The target is bacterial holo-[acyl-carrier-protein] synthase.

Target sequence: MIFGVGIDLVEIGRIETILKKWEEKFLCRIYSAEEIRYCNQRARPAVHFAARFAVKEAFLKAIGLGMGGGVRFRDIETIHDERGKPVLKLAGGASSFLEAHEIRAVHLTISHTNAHATAIVILER

Starting nanobody: QLQLVESGGGLVQAGGSMRLSCAASRNIENMIVGWHRQAPGKQRELVAKILLDLTDYADSVKGRFTISRDNTKNTVYLQMNSLKVEDTAVYYCAATWIFSGEAYWGQGTQVTVSS

Folding the sequences together gives this model.
């Protein structure tokens, strides 16, 4: 049974602007150390930062407006499985939310163009 | 449904201070919350915004206005000091997902600064 669905669309240029303005302050509050390491190793880091940000917002939308108290952006981590597919790794308040609502499966897909990144998150009980 | 209700506006003399409140009907901890204002005959402009503990201000209010939040009350504040007649406007609270174009708006509160 689907608990929630979230979608988000992020302009890559807007991520670039925020990164220039707040630099490490933004990165450290939003991304895990591993996400920062991964994105900075890519040819266009902003694309990958935008994609991971879209994932975080899609997750927050999927759990429901106003249900994100105690969930940090860094708790919603995009990693890759053994075959290189992006998957969610949840910690802290995000993990606690899943347990409290008996969410047993989390699905993620990501796509992007030169200008935008998007993500869909589906939560199942 | 997210509802935002502004309060704290009114009449104040130039040089005075005032604090606006934006109370949200649901938790807004992970959203950008901003104060915007619209003076008569002018376009609505961003005054201040906050994401977590990160803040940004319009040049015209830097050093005079402070945005803050209390997540336990789902409330965002705008402390306005050293008020000028040109600060007269309807002040609106808005909450948005960080990069989406969609925003949830309050109905506004009038601030009038008399000389």
């Amino acid at each position: 049974m689907i608990f929630g669905v979230g979608i988000d669309l992020v302009e890559i240029g807007r991520i670039e602007t925020i990164l220039k303005k707040w630099e490490e302050k933004f990165l450290c509050r939003i991304y895990s150390a591993e996400e920062i390491r991964y994105c900075n190793q890519r040819a266009r880091p902003a694309v990958h930062f935008a994609a991971r940000f879209a994932v975080k917002e899609a997750f927050l939308k999927a759990i429901g407006l106003g249900m994100g108290g105690g969930v940090r952006f860094r708790d919603i981590e995009t990693i890759h499985d053994e075959r290189g597919k992006p998957v969610l790794k949840l910690a802290g308040g995000a993990s606690s939310f899943l347990e409290a609502h008996e969410i047993r499966a989390v699905h993620l897909t990501i796509s992007h163009t030169n200008a935008h990144a998007t993500a869909i998150v589906i939560l199942e009980r | 449904q997210l509802q935002l209700v502004e309060s704290g506006g009114g009449l104040v003399q130039a040089g005075g201070s005032m604090r606006l409140s934006c109370a949200a009907s649901r938790n807004i901890e992970n959203m950008i919350v901003g104060w915007h204002r619209q003076a008569p005959g002018k376009q609505r402009e961003l005054v201040a915004k906050i994401l977590l503990d990160l803040t940004d201000y319009a040049d015209s209010v830097k050093g005079r206005f402070t945005i803050s939040r209390d997540n336990t009350k789902n409330t965002v504040y705008l402390q306005m000091n050293s008020l000028k007649v040109e600060d007269t406007a309807v002040y609106y609270c808005a909450a948005t997902w960080i990069f989406s174009g969609e925003a949830y708006w309050g109905q506004g509160t009038q601030v009038t600064v008399s000389s």

All structures and outcomes here are computed predictions, untested by experiment.

Trial 1 is p.Asn27Glu (numbering is sequential along each chain), in CDR1, where Asn27 rests against the target's loop residue Gly66. The variant ranks lower than the start. It has no reliable pose, so I can only infer that a longer, charged side chain suits this glycine-rich loop poorly.

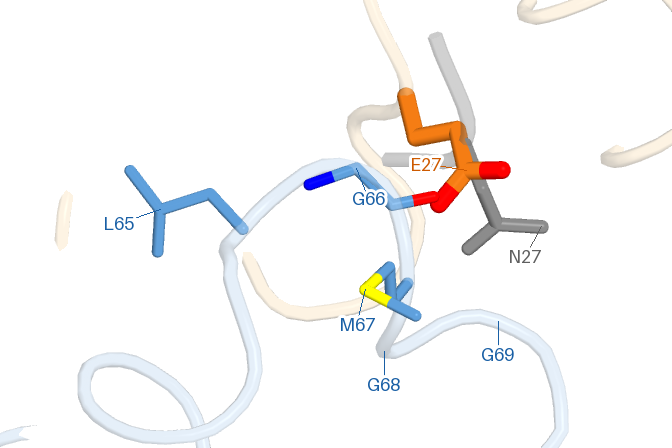
p.Asn27Glu near target Gly66 and Gly69, with the old side chain gray, the new one orange and target residues blue. Only one of the repeated predictions is pictured each time, with dashes for its possible hydrogen bonds; some don't hold up in repeat predictions, and the text doesn't count them.

Trial 2, p.Leu54Arg, changes a CDR2 leucine that lies against the target's helical Trp22, Lys25 and Phe26. Predicted affinity is lower than for the start. No dependable binding mode emerges, perhaps because a positive charge is unwelcome between aromatic rings and a lysine.

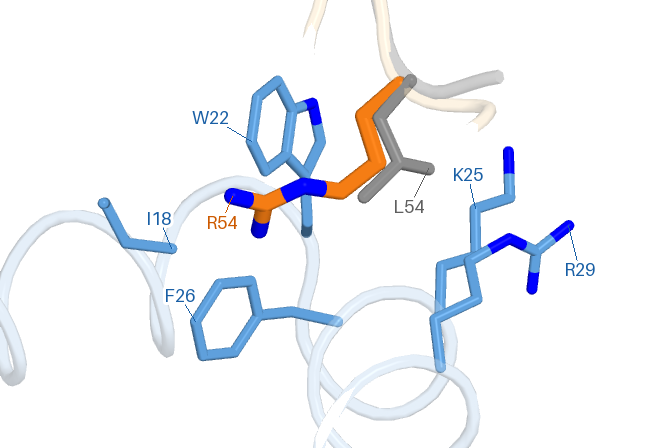
p.Leu54Arg laid onto the earlier design's pose, beside target Trp22, Lys25 and Phe26.

Trial 3 replaces the same leucine, on the same patch, with p.Leu54Trp. This is expected to be a weaker binder, so the start remains the running best. The placement is uncertain, but the result suggests that hydrophobicity is not enough and a rigid indole is too bulky.

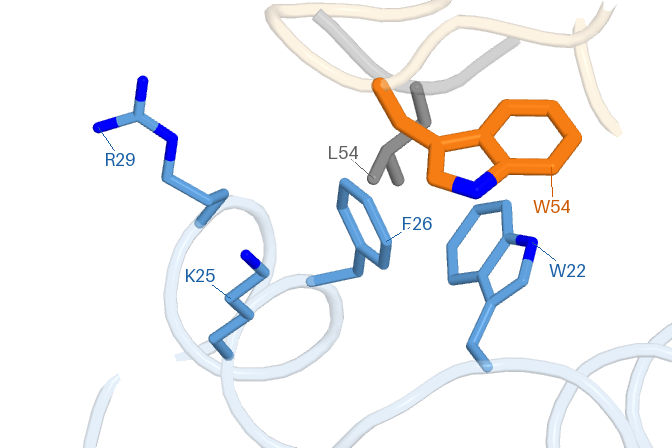
p.Leu54Trp with target Trp22, Lys25, Phe26 and Arg29.

Trial 4 is p.Leu51Phe, at a CDR2 leucine that only grazes target Phe26 and Phe73. It ranks higher and becomes the running best. Phe51 packs against both rings and target Ile30, while binder Ser100 gains a hydrogen bond to target Asp8. The larger side chain probably fills hydrophobic space that leucine hardly reaches.

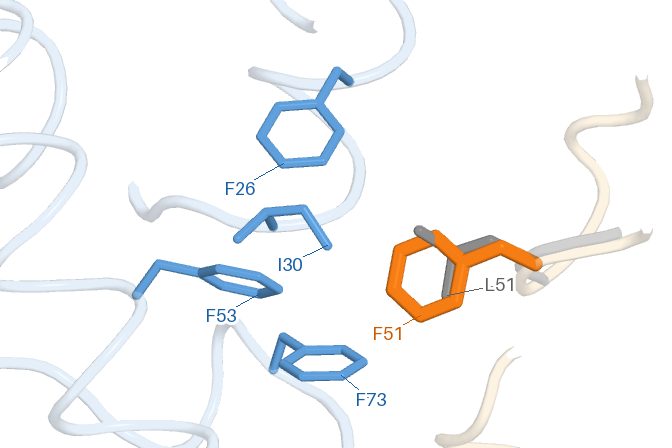
p.Leu51Phe among target Phe26, Ile30, Phe53 and Phe73.

Trial 5 makes p.Ile98Leu in CDR3. Ile98 touches target Ile18 and Phe53, and its backbone hydrogen-bonds to target Arg14 and Glu57. Predicted affinity is essentially unchanged, and the mutation is not kept. Leu98 adds target Phe26 but lacks the Arg14 bond, and binder Arg26 gains a hydrogen bond to the backbone of target Leu65. The gains and the loss may cancel.

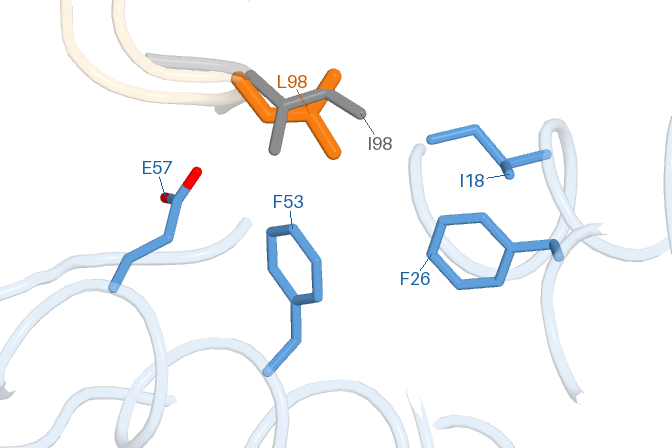
p.Ile98Leu with target Ile18, Phe26, Phe53 and Glu57.

Trial 6, p.Leu54Met, returns to the leucine on target Trp22, Lys25 and Phe26. It is predicted to improve binding and joins Phe51 in the running best. Methionine has the same partners, and its flexible, uncharged chain may fit them more comfortably. Binder Phe51 now reaches target Trp22, and binder Arg26 bonds to the backbone of target Leu65. Meanwhile, binder Leu2 and Ser100 let go of target Leu65 and Asp8, respectively.

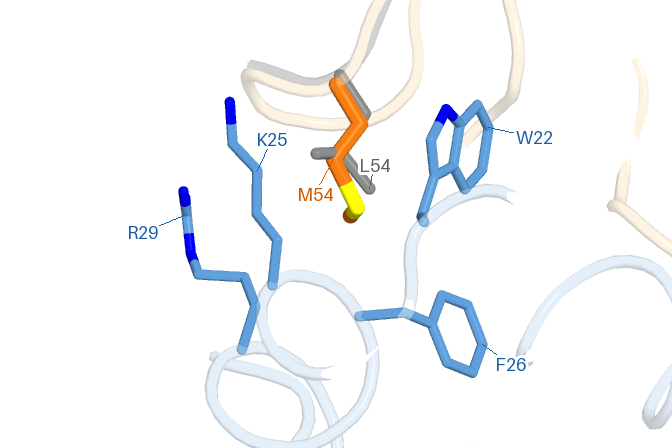
p.Leu54Met beside target Trp22, Lys25 and Phe26.

Trial 7 applies p.Asn27Tyr to the CDR1 asparagine on target Gly66. It ranks lower than the running best. Tyr27 covers target Gly66 and Gly69, and binder Trp97 picks up target Leu65, but binder Phe51 and Asp56 lose their packing on target Trp22 and Lys21. Accommodating a larger residue in CDR1 may cost CDR2 some of its fit.

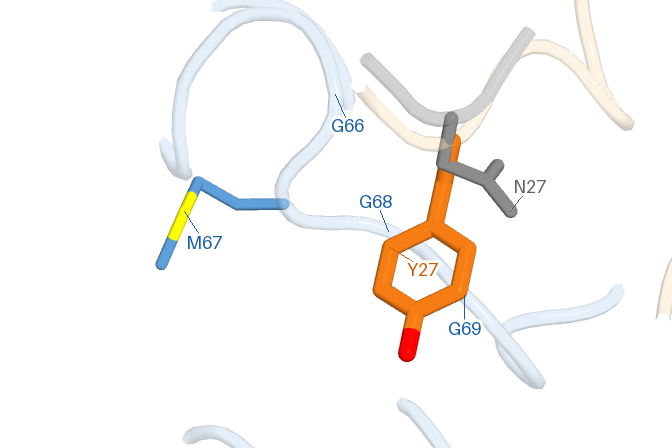
p.Asn27Tyr along the target loop from Gly66 to Gly69.

Trial 8 combines p.Leu52Glu + p.Phe99Trp. Leu52 in CDR2 contacts target Arg29 and Phe73, while Phe99 in CDR3 sits among target Val10, Arg14, Ile15, Ile18 and Phe53. Predicted affinity is far lower, and the binder cannot be placed with confidence. A carboxylate against an aromatic ring could be responsible, as could an overfilled pocket, but the pair does not separate them.

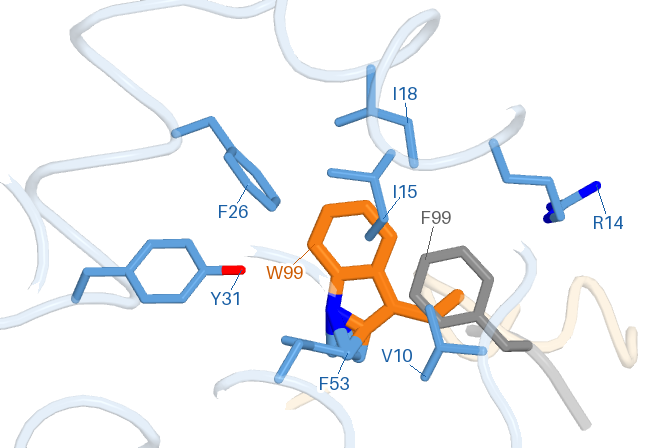
The p.Phe99Trp mutation with target Val10, Arg14, Ile15, Ile18 and Phe53.

Trial 9 is p.Glu29Phe. This CDR1 glutamate lies on target Gly69 and hydrogen-bonds to the backbone of target Gly70. The variant is expected to be a much weaker binder. Its pose is unresolved, though a phenyl ring cannot make that bond, and the loop probably wants a polar partner.

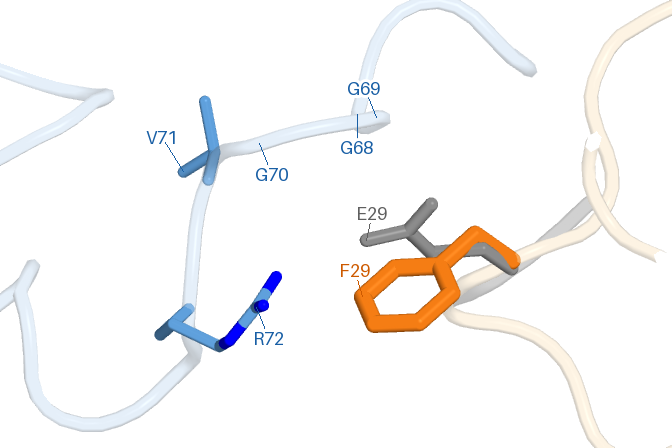
p.Glu29Phe near target Gly69, Gly70 and Val71.

In trial 10, p.Glu29Tyr + p.Met54Gln alters that same loop-binding glutamate and the methionine on target Trp22, Lys25 and Phe26. The pair ranks far lower, with no trustworthy contacts to inspect. Tyrosine may share phenylalanine's problem at position 29, and glutamine may be too polar for the aromatic patch. Neither effect is isolated.

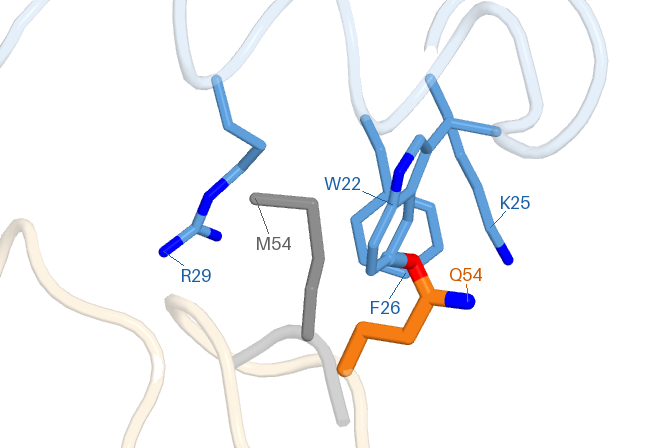
The p.Met54Gln mutation with target Trp22, Lys25 and Phe26.

Trial 11 makes p.Asn30Tyr in CDR1, where Asn30 nestles against target Leu60 and Phe73 and hydrogen-bonds to the backbone of target Gly68. It is predicted to impair binding severely. There is no convincing pose, but a small amide can plausibly satisfy the backbone in a space too tight for a ring.

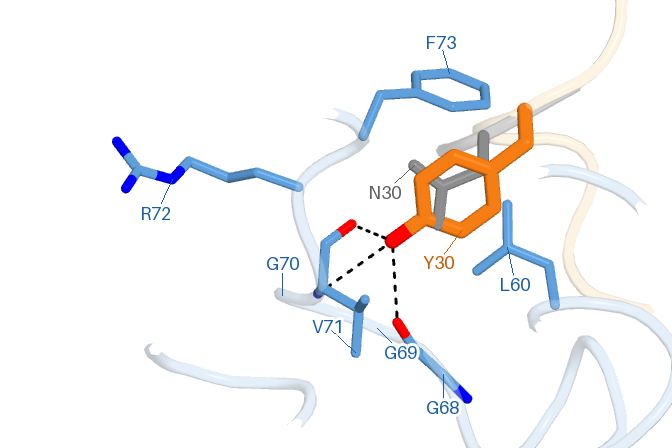
p.Asn30Tyr among target Leu60, Gly68, Val71 and Phe73.

Trial 12, p.Phe99Tyr, adds a hydroxyl to the CDR3 ring enclosed by target Val10, Arg14, Ile15, Ile18 and Phe53. Predicted affinity is much lower, and the docking is uncertain. My reading is that this mostly nonpolar pocket tolerates little extra size or polarity, which would also fit the tryptophan in trial 8.

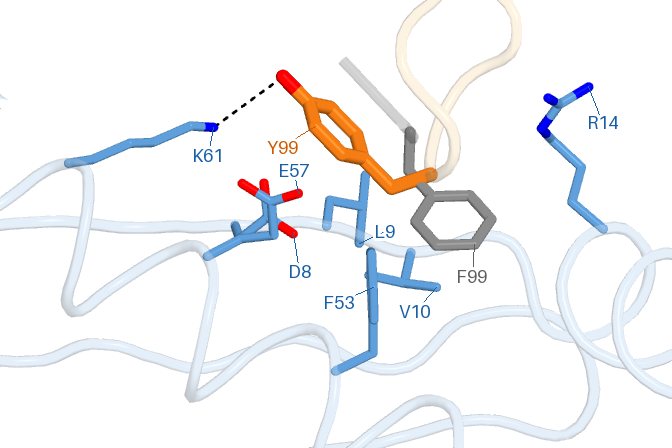
p.Phe99Tyr with target Asp8, Val10, Arg14, Phe53 and Glu57.

Trial 13 is p.Asn30Phe + p.Met54Leu, replacing the asparagine at target Leu60, Gly68 and Phe73 and the methionine at target Trp22, Lys25 and Phe26. It ranks far lower and yields no clear binding mode. Leucine already ranks below methionine at position 54, and the ring at position 30 echoes trial 11, so both may contribute.

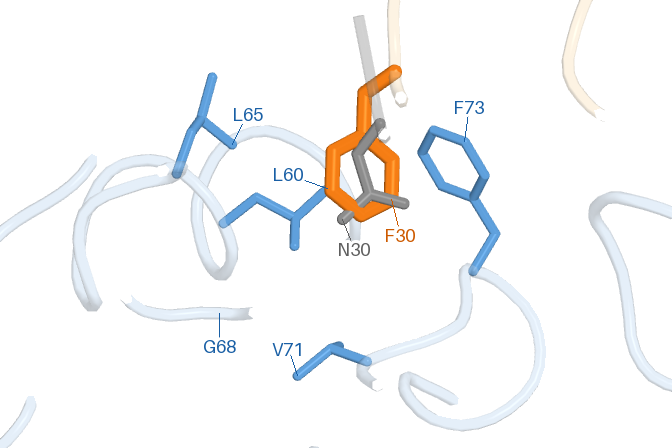
The p.Asn30Phe mutation near target Leu60, Gly68 and Phe73.

Trial 14 tries p.Ile98Leu with Met54 now present. Here Ile98 packs against target Phe53, with backbone bonds to target Arg14 and Glu57. The variant is expected to be a stronger binder and becomes the running best. Leu98 keeps those interactions and adds target Ile18 and Phe26, while binder Ser100 hydrogen-bonds to target Asp8 and Lys61. Unlike in trial 5, the extra packing comes without losing the Arg14 bond, so the value of leucine's branching seems to depend on the surrounding design.

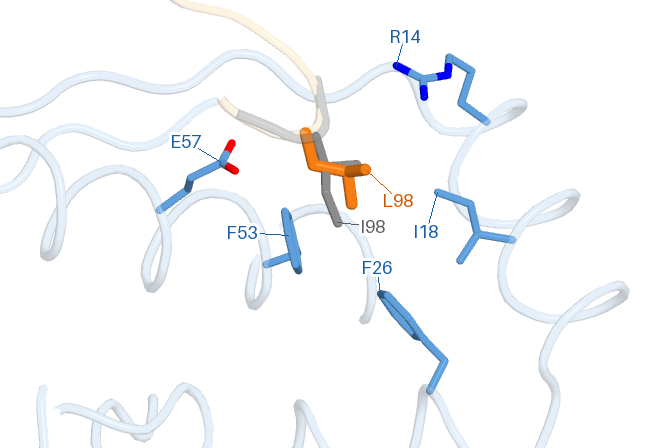
p.Ile98Leu with target Arg14, Ile18, Phe26, Phe53 and Glu57.

Trial 15 puts p.Met31Trp at the CDR1 methionine resting on target Leu65. Predicted affinity is far lower. Trp31 only brushes that leucine, and binder Asn30, Phe51 and Trp97 lose their packing on target Leu60, Phe26 and Lys61, respectively. The bulky ring appears to disturb the seating of all three CDRs.

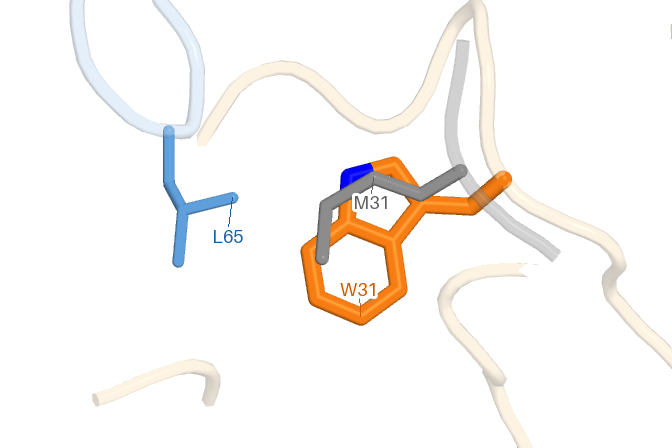
p.Met31Trp beside target Leu65.

Trial 16 pairs p.Thr96Ser + p.Gly101Asp in CDR3. Thr96 has no consistent target contact, and Gly101 just skims target Lys61. The pair ranks far higher, and both mutations enter the running best. Asp101 forms a salt bridge with target Arg14, while Ser96 still has no steady partner on the target.

The backbone bond to target Arg14 shifts from binder Leu98 to Phe99, and binder Arg26 settles against target Leu65. Binder Leu98 and Ser100 give up target Ile18 and Asp8, respectively. The new charge pair is a tempting explanation, but Ser96 could be reshaping the loop, and neither mutation is tested alone.

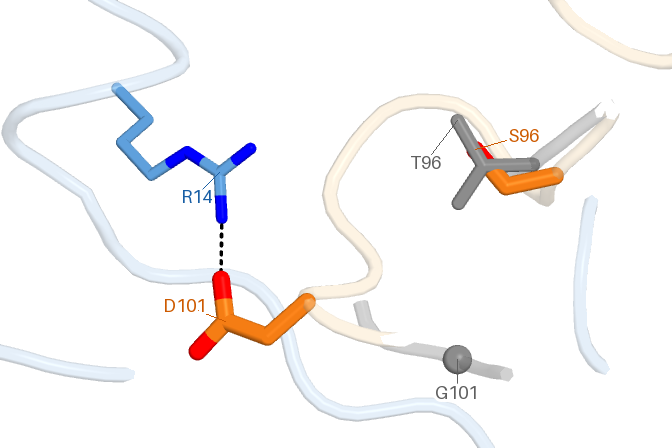
p.Thr96Ser + p.Gly101Asp with target Arg14, the old binder laid onto the new pose.

Trial 17 is p.Leu98Trp, where the leucine touches target Phe26 and Phe53 and bonds through its backbone to target Glu57. It is predicted to impair binding. Trp98 contacts target Ile18, Trp22 and Phe53, with backbone bonds to Arg14 and Glu57. However, binder Phe51 loses target Trp22 and Phe26, and binder Phe99 loses its Arg14 bond. The indole probably competes with its neighbours for space.

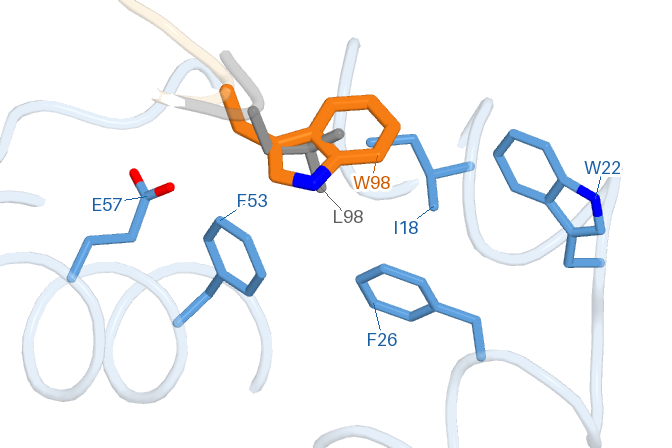
p.Leu98Trp among target Ile18, Trp22, Phe26 and Phe53.

Trial 18, p.Phe51Val, changes the CDR2 ring that now contacts target Trp22, Phe26, Ile30, Phe53 and Phe73. A much weaker binder is expected. No firm pose is available, but valine presumably leaves this hydrophobic cluster underfilled, consistent with phenylalanine outranking leucine.

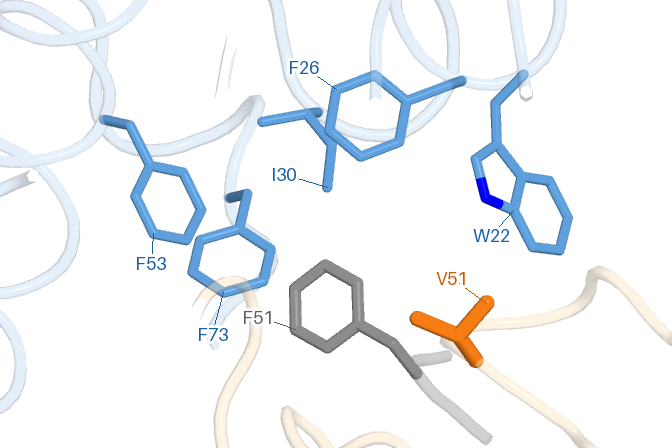
p.Phe51Val with target Trp22, Phe26, Ile30, Phe53 and Phe73.

Trial 19 makes p.Asp56Tyr + p.Ser100Val. Asp56 in CDR2 packs and forms a salt bridge with target Lys21, while Ser100 in CDR3 lightly touches target Arg14. The variant ranks far lower, and its contacts cannot be assigned reliably. Losing the charge pair is a plausible cause, though a branched valine might also strain CDR3.

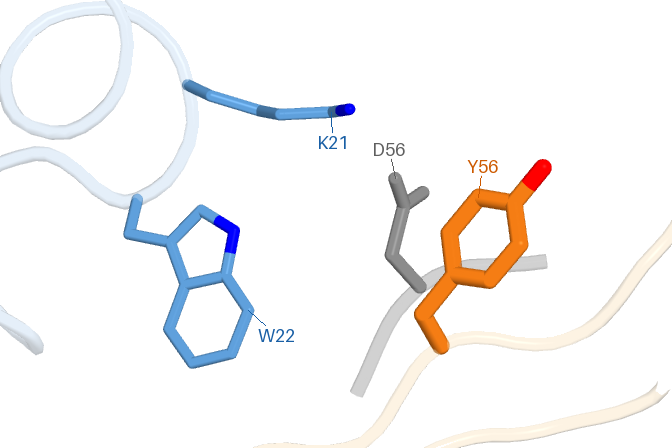
The p.Asp56Tyr mutation beside target Lys21 and Trp22.

The overall best is the trial 16 design, which carries p.Leu51Phe + p.Leu54Met + p.Thr96Ser + p.Ile98Leu + p.Gly101Asp. It ranks far higher than the start, and its interface is predicted with confidence.

Final sequence: QLQLVESGGGLVQAGGSMRLSCAASRNIENMIVGWHRQAPGKQRELVAKIFLDMTDYADSVKGRFTISRDNTKNTVYLQMNSLKVEDTAVYYCAASWLFSDEAYWGQGTQVTVSS

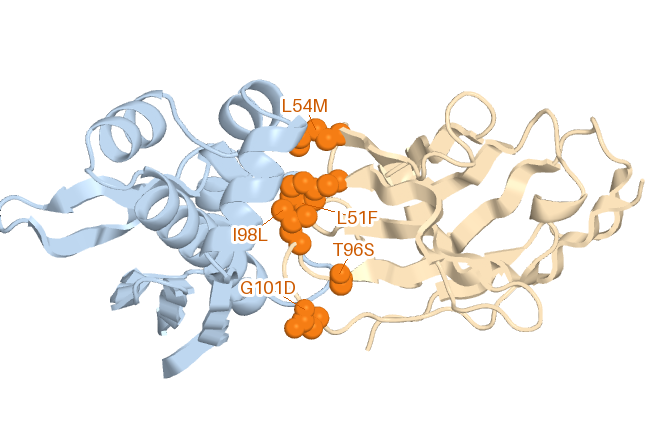
The final complex, with the target pale blue, the binder pale orange and side chains that differ from the start as orange spheres.

For this target, the predictions favor a closely fitted hydrophobic centre. That means an aromatic ring at binder position 51 to reach the target's phenylalanine cluster, a flexible methionine at 54 against target Trp22 and Phe26, and an unmodified phenylalanine at 99 in the pocket by target Val10 and Ile15. Leucine is preferred at binder position 98 once Met54 is present. Binder Leu52 and Trp97 add packing, though neither is varied alone.

Around that centre, the favored design pairs binder Asp53, Asp56 and Asp101 with target Arg29, Lys21 and Arg14. Their individual contributions are untested, and Asp101 is supported only together with Ser96. Along the target's glycine-rich loop, the predictions favor keeping the binder's polar Asn27, Glu29 and Asn30, the latter two bonding to backbone, with binder Met31 on target Leu65.

On the binder, they argue against aromatic replacements at those CDR1 positions, tryptophan at 54 or 98, arginine at 54, a hydroxyl on the ring at 99 and a small residue at 51. Extra bulk looks useful where there is room to fill, and costly where it displaces a neighbour's contacts.